The target is a YlbF family regulator from Bacillota, or possibly one domain of it. The site is a helical surface with two stretches of sequence side by side, one near the N-terminus and one much later in the chain. It mixes hydrophobic side chains with charged and polar ones.

Target sequence: MTSEEIIKMAFELGNAVAQSEEIEGLKASQARVSQDHIAYDLIMSYQDAKSKMENKLQDGLSLGQAEQANLKNLEQELKSNSIINELMAAQEKFDNLMQAVYFAMNQALSGGCSSGCDSCGGSCNM

The starting design, a 93-residue minibinder: SSFLEELGDFDEEELRRVYRAFFEAARRGASPEELERLAEKYAREAPKYAPIYRAFAESFIRKAERGEPFDDFSADIGFRLAIRALKLLKRLQ

Computed backbone of the complex, before any changes:
Amino acid sequence: MTSEEIIKMAFELGNAVAQSEEIEGLKASQARVSQDHIAYDLIMSYQDAKSKMENKLQDGLSLGQAEQANLKNLEQELKSNSIINELMAAQEKFDNLMQAVYFAMNQALSGGCSSGCDSCGGSCNM
Amino acid sequence: SSFLEELGDFDEEELRRVYRAFFEAARRGASPEELERLAEKYAREAPKYAPIYRAFAESFIRKAERGEPFDDFSADIGFRLAIRALKLLKRLQ
């Protein structure tokens, strides 16, 4: 099997993942967030607070206690919003699927060599 | 294989840019022949990537034949998996 054929099979796997229940759930959850002004505004507030924190850290500054408390409060509000919880759960399911796919690819492409990969004719370089 | 040896270090951002060009062409309804010509055009500009660009074309031809949707999720997932496969193949060399 050529490298081109293997890369084509990787795209076929991507198409299958794109048709998964995990992607269907993620799309539906994202649509619900975009249509709910409370959930949407909360996510935007959180992202804004995170961006400001990241800018301060890049400038060599630290967050004050009030800023840390505000981020913690926003995180608590995110966790208590049912529409955002559904999005986070859908994202976690998709991330788990992708990690399982990556793990399977690693196992298959590593040829199942358990040890002594140098003895496998170069197909198991580490 | 000689492809993996000649490829060496690859430019992931360049591959993403070209992959996106294929995705957009396919989403606008490019025919199989148009996608194949696009692959040969890019292959002439960067011959070391020729097998990858042909794989891009064939993937979108198959996707269109199956009637699958062309949304940003499918483009991102397909690219991420193709790049992962390429990195794994290079590691096994």
């Amino acid at each position: 099997m050529t490298s081109e054929e293997i890369i084509k099979m990787a795209f076929e796997l991507g198409n299958a993942v794109a048709q998964s229940e995990e992607i269907e759930g993620l799309k539906a959850s994202q649509a619900r967030v975009s249509q709910d002004h409370i959930a949407y505004d909360l996510i935007m507030s959180y992202q804004d607070a995170k961006s400001k924190m990241e800018n301060k850290l890049q400038d060599g500054l630290s967050l004050g206690q009030a800023e840390q408390a505000n981020l913690k409060n926003l995180e608590q509000e995110l966790k208590s919003n049912s529409i955002i919880n559904e999005l986070m759960a859908a994202q976690e399911k998709f991330d788990n699927l992708m990690q399982a796919v990556y793990f399977a690819m690693n196992q298959a492409l590593s040829g199942g060599c358990s040890s002594g990969c140098d003895s496998c004719g170069g197909s198991c370089n580490m | 294989s000689s492809f993996l040896e000649e490829l060496g270090d690859f430019d992931e951002e360049e591959l993403r840019r070209v992959y996106r060009a294929f995705f957009e062409a396919a989403r606008r309804g490019a025919s199989p022949e148009e996608l194949e010509r696009l692959a040969e055009k890019y292959a002439r500009e960067a011959p070391k990537y020729a097998p990858i660009y042909r794989a891009f074309a064939e993937s979108f031809i198959r996707k269109a034949e199956r009637g699958e949707p062309f949304d940003d999720f499918s483009a991102d997932i397909g690219f991420r998996l193709a790049i992962r496969a390429l990195k794994l193949l290079k590691r096994l060399q």

The binder meets the site mainly through helix 4, which lies by the target's Glu4, Lys8, Phe11 and Glu12, and helix 5, which runs from the target's Leu26 past Met98 to Leu109. Every structure and binding effect here is computed by a model, and none is measured. Each trial makes substitutions in the working design, the best binder so far, and is compared with it.

What does S59A/F73M do? The binder's Ser59, in helix 4, rests against the target's Phe11, while Phe73 in helix 5 meets the target's Leu26, Lys27 and Gln30.

Prediction: The design ranks better, and both substitutions are carried forward. The new side chains keep the same partners, and binder Ile77 gains contact with target Met98. Alanine favors a helix and flexible methionine may settle more easily than a ring, but either could be responsible.

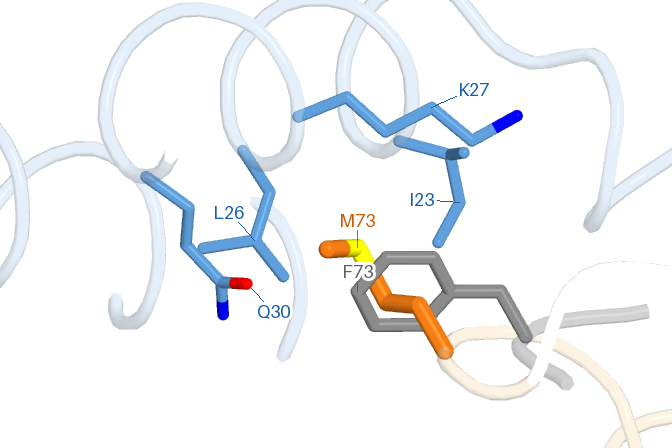
F73M beside target Ile23, Leu26, Lys27 and Gln30, with the old side chain gray, the new one orange and the target's residues blue. These views use one predicted model apiece and draw its polar contacts as dashes; the text counts only contacts that most of the models share.

How does Y19F/E36R fare? The binder's Tyr19, in helix 2, touches target Phe11. Glu36 in helix 3 has no steady partner on the target.

Prediction: The effect is negative. Phe19 still touches Phe11 and Arg36 stays off the target, but the salt bridge from binder Glu58 to target Lys8 disappears. The cause may be indirect, since neither substituted position changes partners.

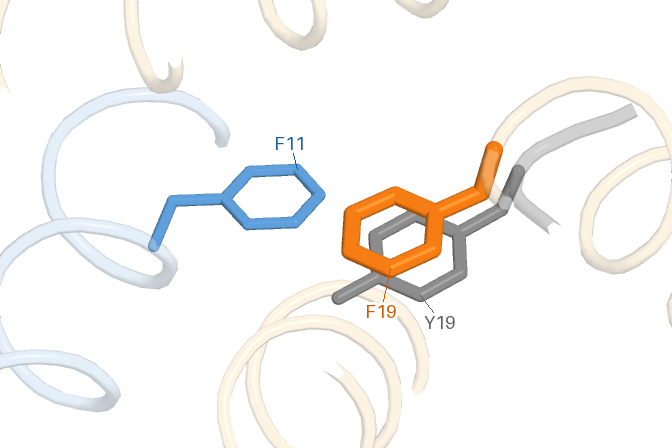
Y19F next to target Phe11.

What happens with M73I/L81I/L86R/L89M, all in helix 5? Met73 covers the target's Leu26, Lys27 and Gln30, and Leu81 its Leu13, Met98, Val101 and Tyr102. Leu86 touches target Ile7, and Leu89 target Ser3 and Ile6.

Prediction: This variant is far inferior by the score, and the model cannot place it reliably. Putting a charge beside hydrophobic Ile7 is one plausible cause among the four changes.

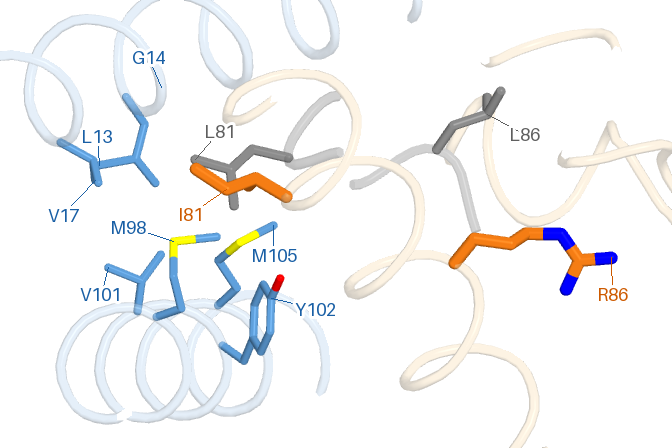
L81I and L86R, with target residues including Leu13, Met98, Val101 and Tyr102.

What about P51L/R66H in helix 4? The binder's Pro51 sits against target Glu4, and Arg66 forms a salt bridge with target Glu12.

Prediction: The design ranks far worse, with no dependable binding arrangement. Histidine is shorter than arginine and mostly neutral, so it probably gives up the salt bridge. Replacing proline could also alter the local backbone.

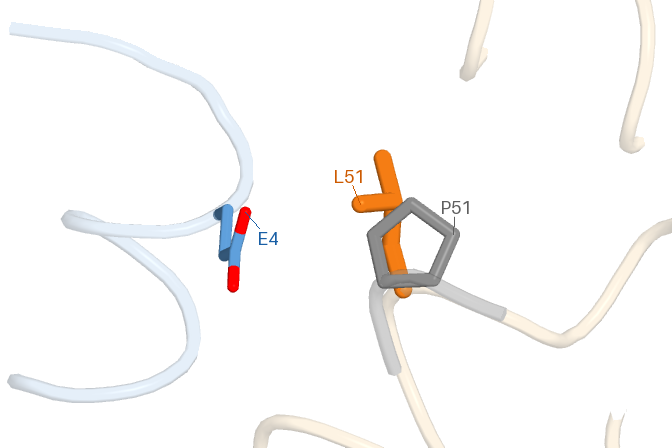
P51L beside target Glu4.

How does helix 5 respond to F79M/L88F? Its Phe79 only grazes target Phe11, whereas Leu88 lies against the target's Met105, Asn106 and Leu109.

Prediction: The effect is strongly negative, and the binder's position becomes uncertain. A rigid ring may fit poorly in leucine's place, or losing Phe79 may disturb the binder's own packing.

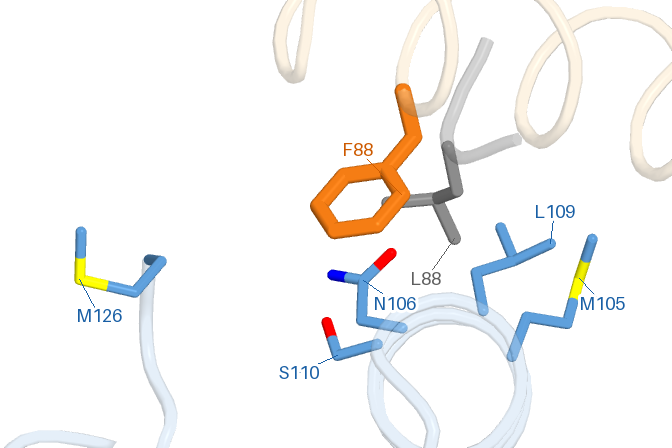
L88F near target Met105, Asn106, Leu109 and Ser110.

What comes of L88S/L92I? The binder's Leu88 contacts target Met105, Asn106 and Leu109, and Leu92, one turn further along, also touches Leu109.

Prediction: The pair ranks worse. Ser88 hydrogen-bonds to Asn106 and still reaches Leu109 but loses Met105, while Ile92 only brushes Leu109. The new polar contact apparently does not make up for the lost hydrophobic cover.

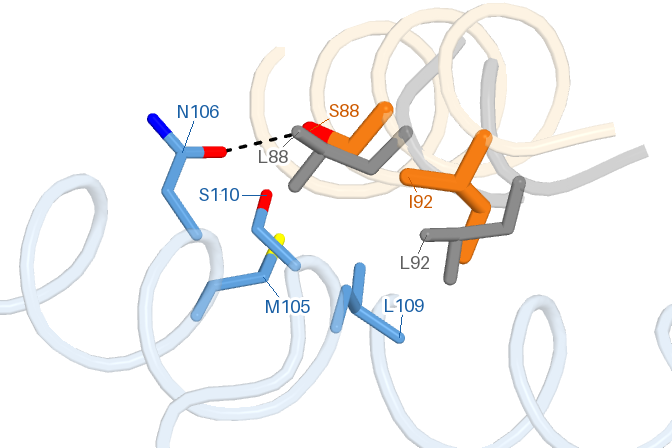
L88S and L92I facing target Met105, Asn106, Leu109 and Ser110.

Where does Y19F/A59R leave the design? The binder's Tyr19 and Ala59 both contact the ring of target Phe11.

Prediction: The ranking is essentially unchanged, so the working design stays. Both new residues touch Phe11, and Arg59 adds a hydrogen bond to target Asn15. Elsewhere binder Arg54 gains a salt bridge with target Glu4, while Pro51 loses its contact there. Gains and losses may simply cancel.

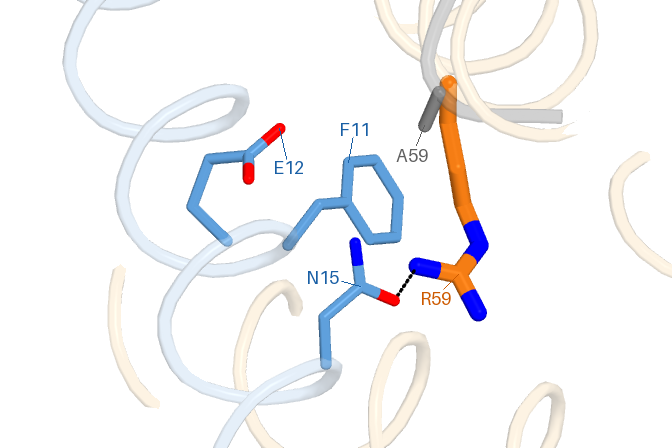
A59R among target Phe11, Glu12 and Asn15.

What is the effect of E58M/M73S? The binder's Glu58 lies along target Lys8 and pairs with its charge. Met73 rests on the target's Leu26, Lys27 and Gln30.

Prediction: By the score this is far inferior, and no trustworthy complex emerges. Methionine cannot form the salt bridge, and serine is probably too small and polar to cover Leu26, so two anchors may go at once.

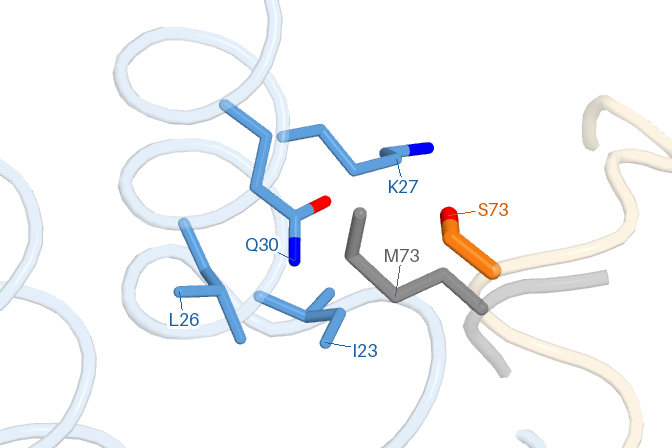
M73S opposite target Ile23, Leu26, Lys27 and Gln30.

How does R80W/L88W turn out? In helix 5, Arg80 hydrogen-bonds to target Tyr102, and Leu88 meets target Met105, Asn106 and Leu109.

Prediction: It ranks far worse, leaving the model unsure where the binder sits. Two bulky rings on this face could keep the helix from lying close to the target.

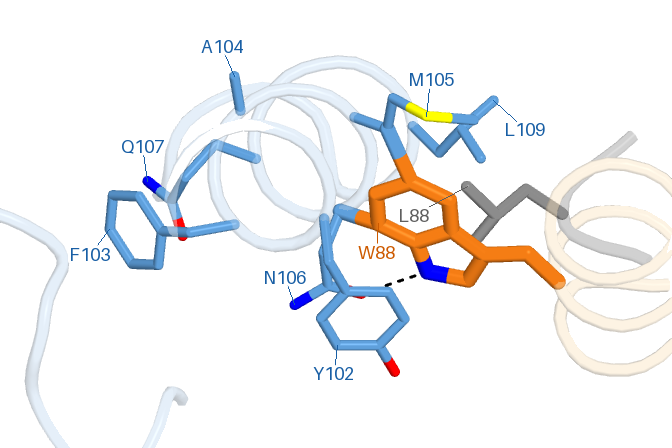
L88W with target residues including Tyr102, Met105, Asn106 and Leu109.

What follows from A59I/F79R? The binder's Ala59 sits against target Phe11, which Phe79 touches only lightly.

Prediction: The effect is sharply negative, with no reliable placement. Size alone at position 59 is an unlikely explanation, since arginine was accommodated there. Isoleucine's branching near the backbone may be awkward, or a charge at position 79 may unsettle the binder's fold.

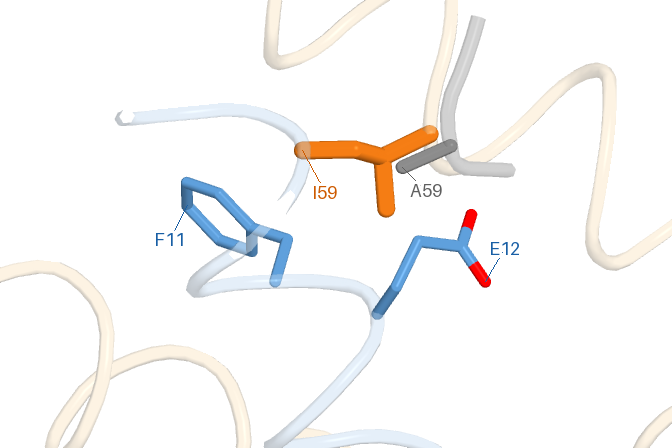
A59I beside target Phe11 and Glu12.

What does L4F/E68N/L81V/L92A bring? The binder's Leu4, in helix 1, touches target Ser3, and the loop residue Glu68 hydrogen-bonds to target Gln19. Leu81 contacts the target's Leu13, Met98, Val101 and Tyr102, and Leu92 its Leu109.

Prediction: The variant is superior by the score, and all four substitutions join the working design. Phe4 extends to target Ile7, which binder Phe3 and Ile52 now also reach. Val81 keeps Leu13 and Met98 but trades Val101 and Tyr102 for Gly14 and Val17. Asn68 stays against Gln19 without the hydrogen bond, and Ala92 scarcely reaches Leu109. Better burial of Ile7 or a closer fit at position 81 could explain the gain.

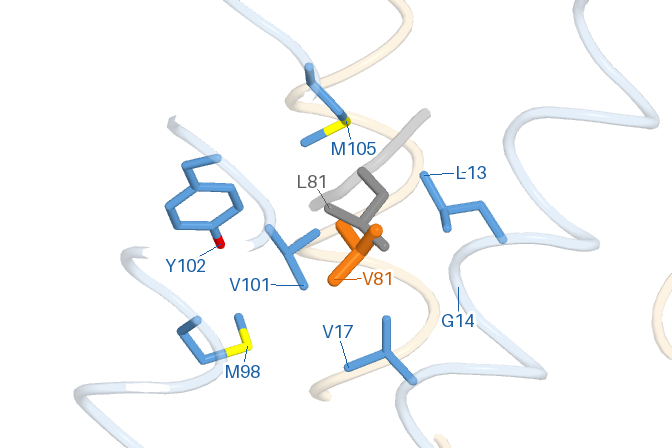
L81V among target Leu13, Gly14, Val17, Met98, Val101, Tyr102 and Met105.

How does Y19I/A92Y compare? The binder's Tyr19 lies against target Phe11, and Ala92 has only a faint contact with target Leu109.

Prediction: It ranks far worse, and the modelled complex is unreliable. Position 19 may need an aromatic ring, since both phenylalanine variants kept their contact with Phe11. Tyrosine could also be too large for position 92.

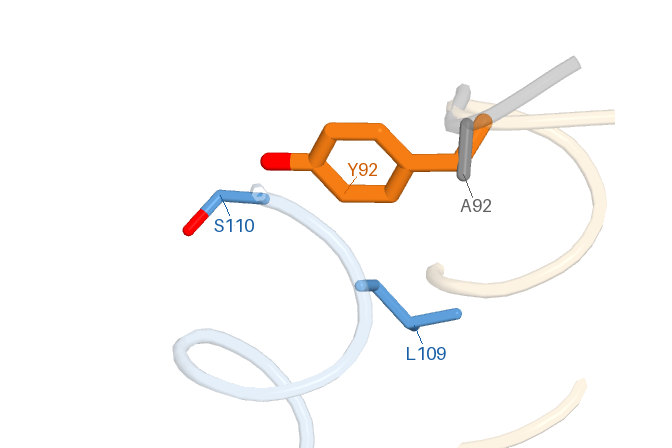
A92Y near target Leu109 and Ser110.

What changes with V81I/R84Q? The binder's Val81 nestles among target Leu13, Gly14, Val17 and Met98, and Arg84 lies along target Tyr102 and Met105.

Prediction: The result is inferior by the score. Ile81 keeps valine's partners and adds Met105, and Gln84 keeps arginine's, so the contacts do not explain the decline. Isoleucine may crowd the spot, or glutamine may cover the tyrosine less well.

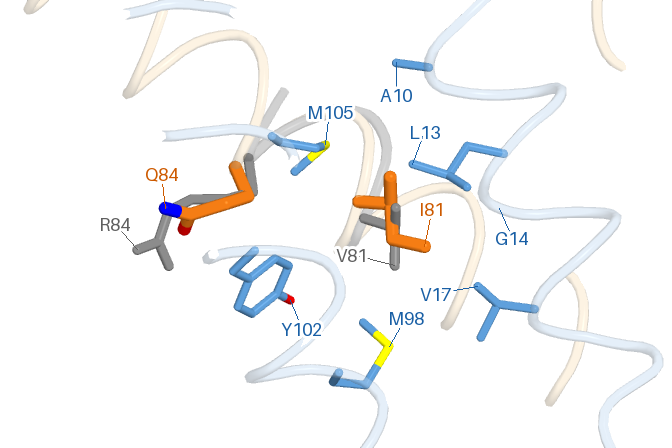
V81I and R84Q, with target residues including Leu13, Val17, Met98, Tyr102 and Met105.

What happens with A55D/L88Y? The binder's Ala55, in helix 4, sits against target Ile7 and Lys8. Leu88 touches target Met105 and Leu109.

Prediction: The effect is heavily negative, and the model finds no convincing arrangement. Aspartate may be costly to bury by Ile7, even with a lysine nearby. Every aromatic tried at position 88 has now fared this way, though each came with another substitution.

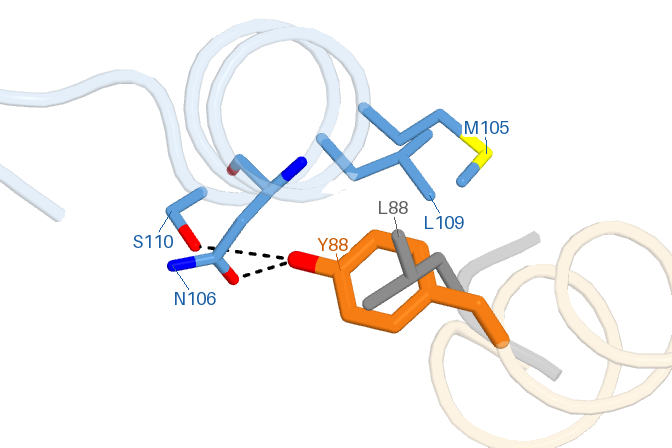
L88Y beside target Met105, Asn106, Leu109 and Ser110.

How does G78T/I83M fare? Both positions lie in helix 5, where Gly78 just brushes target Gly14 and Ile83 makes no steady target contact.

Prediction: The design ranks far better, and both substitutions are kept. Thr78 presses against Gly14, and Met83 lightly touches target Phe11. Binder Ala59 regains Phe11 while losing a backbone hydrogen bond to target Asn15, which Lys63 and Asn68 now hydrogen-bond instead. Threonine plausibly fills a gap left between two glycines and stiffens the helix, though Met83 may contribute too.

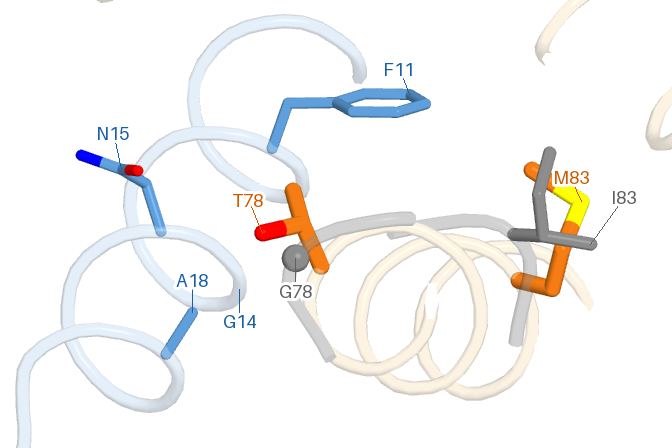
G78T and I83M near target Phe11, Gly14, Asn15 and Ala18.

What does R62E/R66K/R80Q/Q93N do? The binder's Arg62 and Arg66 both form salt bridges with target Glu12. Arg80 grazes target Phe94, Met98 and Tyr102, and the terminal Gln93 has no steady partner.

Prediction: It ranks worse and is set aside. Glu62 pairs with target Lys8 but sits close to the like charge of Glu12, and Lys66 and Asn93 make no steady contact. Gln80 hydrogen-bonds to Tyr102. Losing both bridges to Glu12 probably outweighs the new interactions.

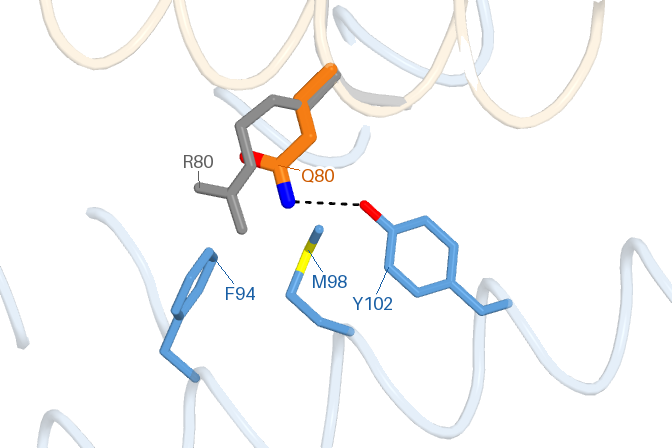
R80Q beside target Phe94, Met98 and Tyr102.

The best design overall carries L4F/S59A/E68N/F73M/G78T/L81V/I83M/L92A. It ranks far better than the start, and its predicted interface is confident.

Final sequence: SSFFEELGDFDEEELRRVYRAFFEAARRGASPEELERLAEKYAREAPKYAPIYRAFAEAFIRKAERGNPFDDMSADITFRVAMRALKLLKRAQ

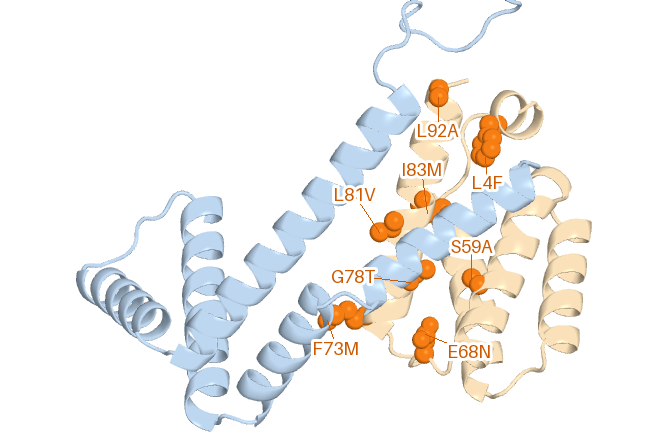
The whole final complex, with the target pale blue, the binder pale orange and side chains that differ from the start as orange spheres.

So what does this target want? The predictions favor a helix of modestly sized, mostly hydrophobic side chains along the site. Binder Thr78 and Val81 fit over target Gly14, with Val81 also reaching Leu13, Val17, Met98 and Met105. At one end, Met73 and Ile77 cover the patch from target Ala18 to Leu26. At the other, Arg84 lies along target Tyr102, and Leu88 meets Met105 and Leu109, while position 92 can be as small as alanine.

Target Phe11 is surrounded by the binder's aromatic Tyr19 and Phe56 and its small Ala55, Ala59 and Ala82. Target Ile7 takes hydrophobic cover from Phe3, Phe4 and Leu86. Around these patches, the predictions favor matching polar partners: arginines at 62 and 66 for target Glu12, Arg54 for Glu4, Asp71 for Lys27, and Lys63 and Asn68 for Asn15.

They disfavor aromatic rings or serine at position 88, shrinking Met73 to serine, charges at positions 55, 79 and 86, and removing the arginines that face Glu12. Because substitutions always came in groups, these preferences are inferences, best supported where several variants agree.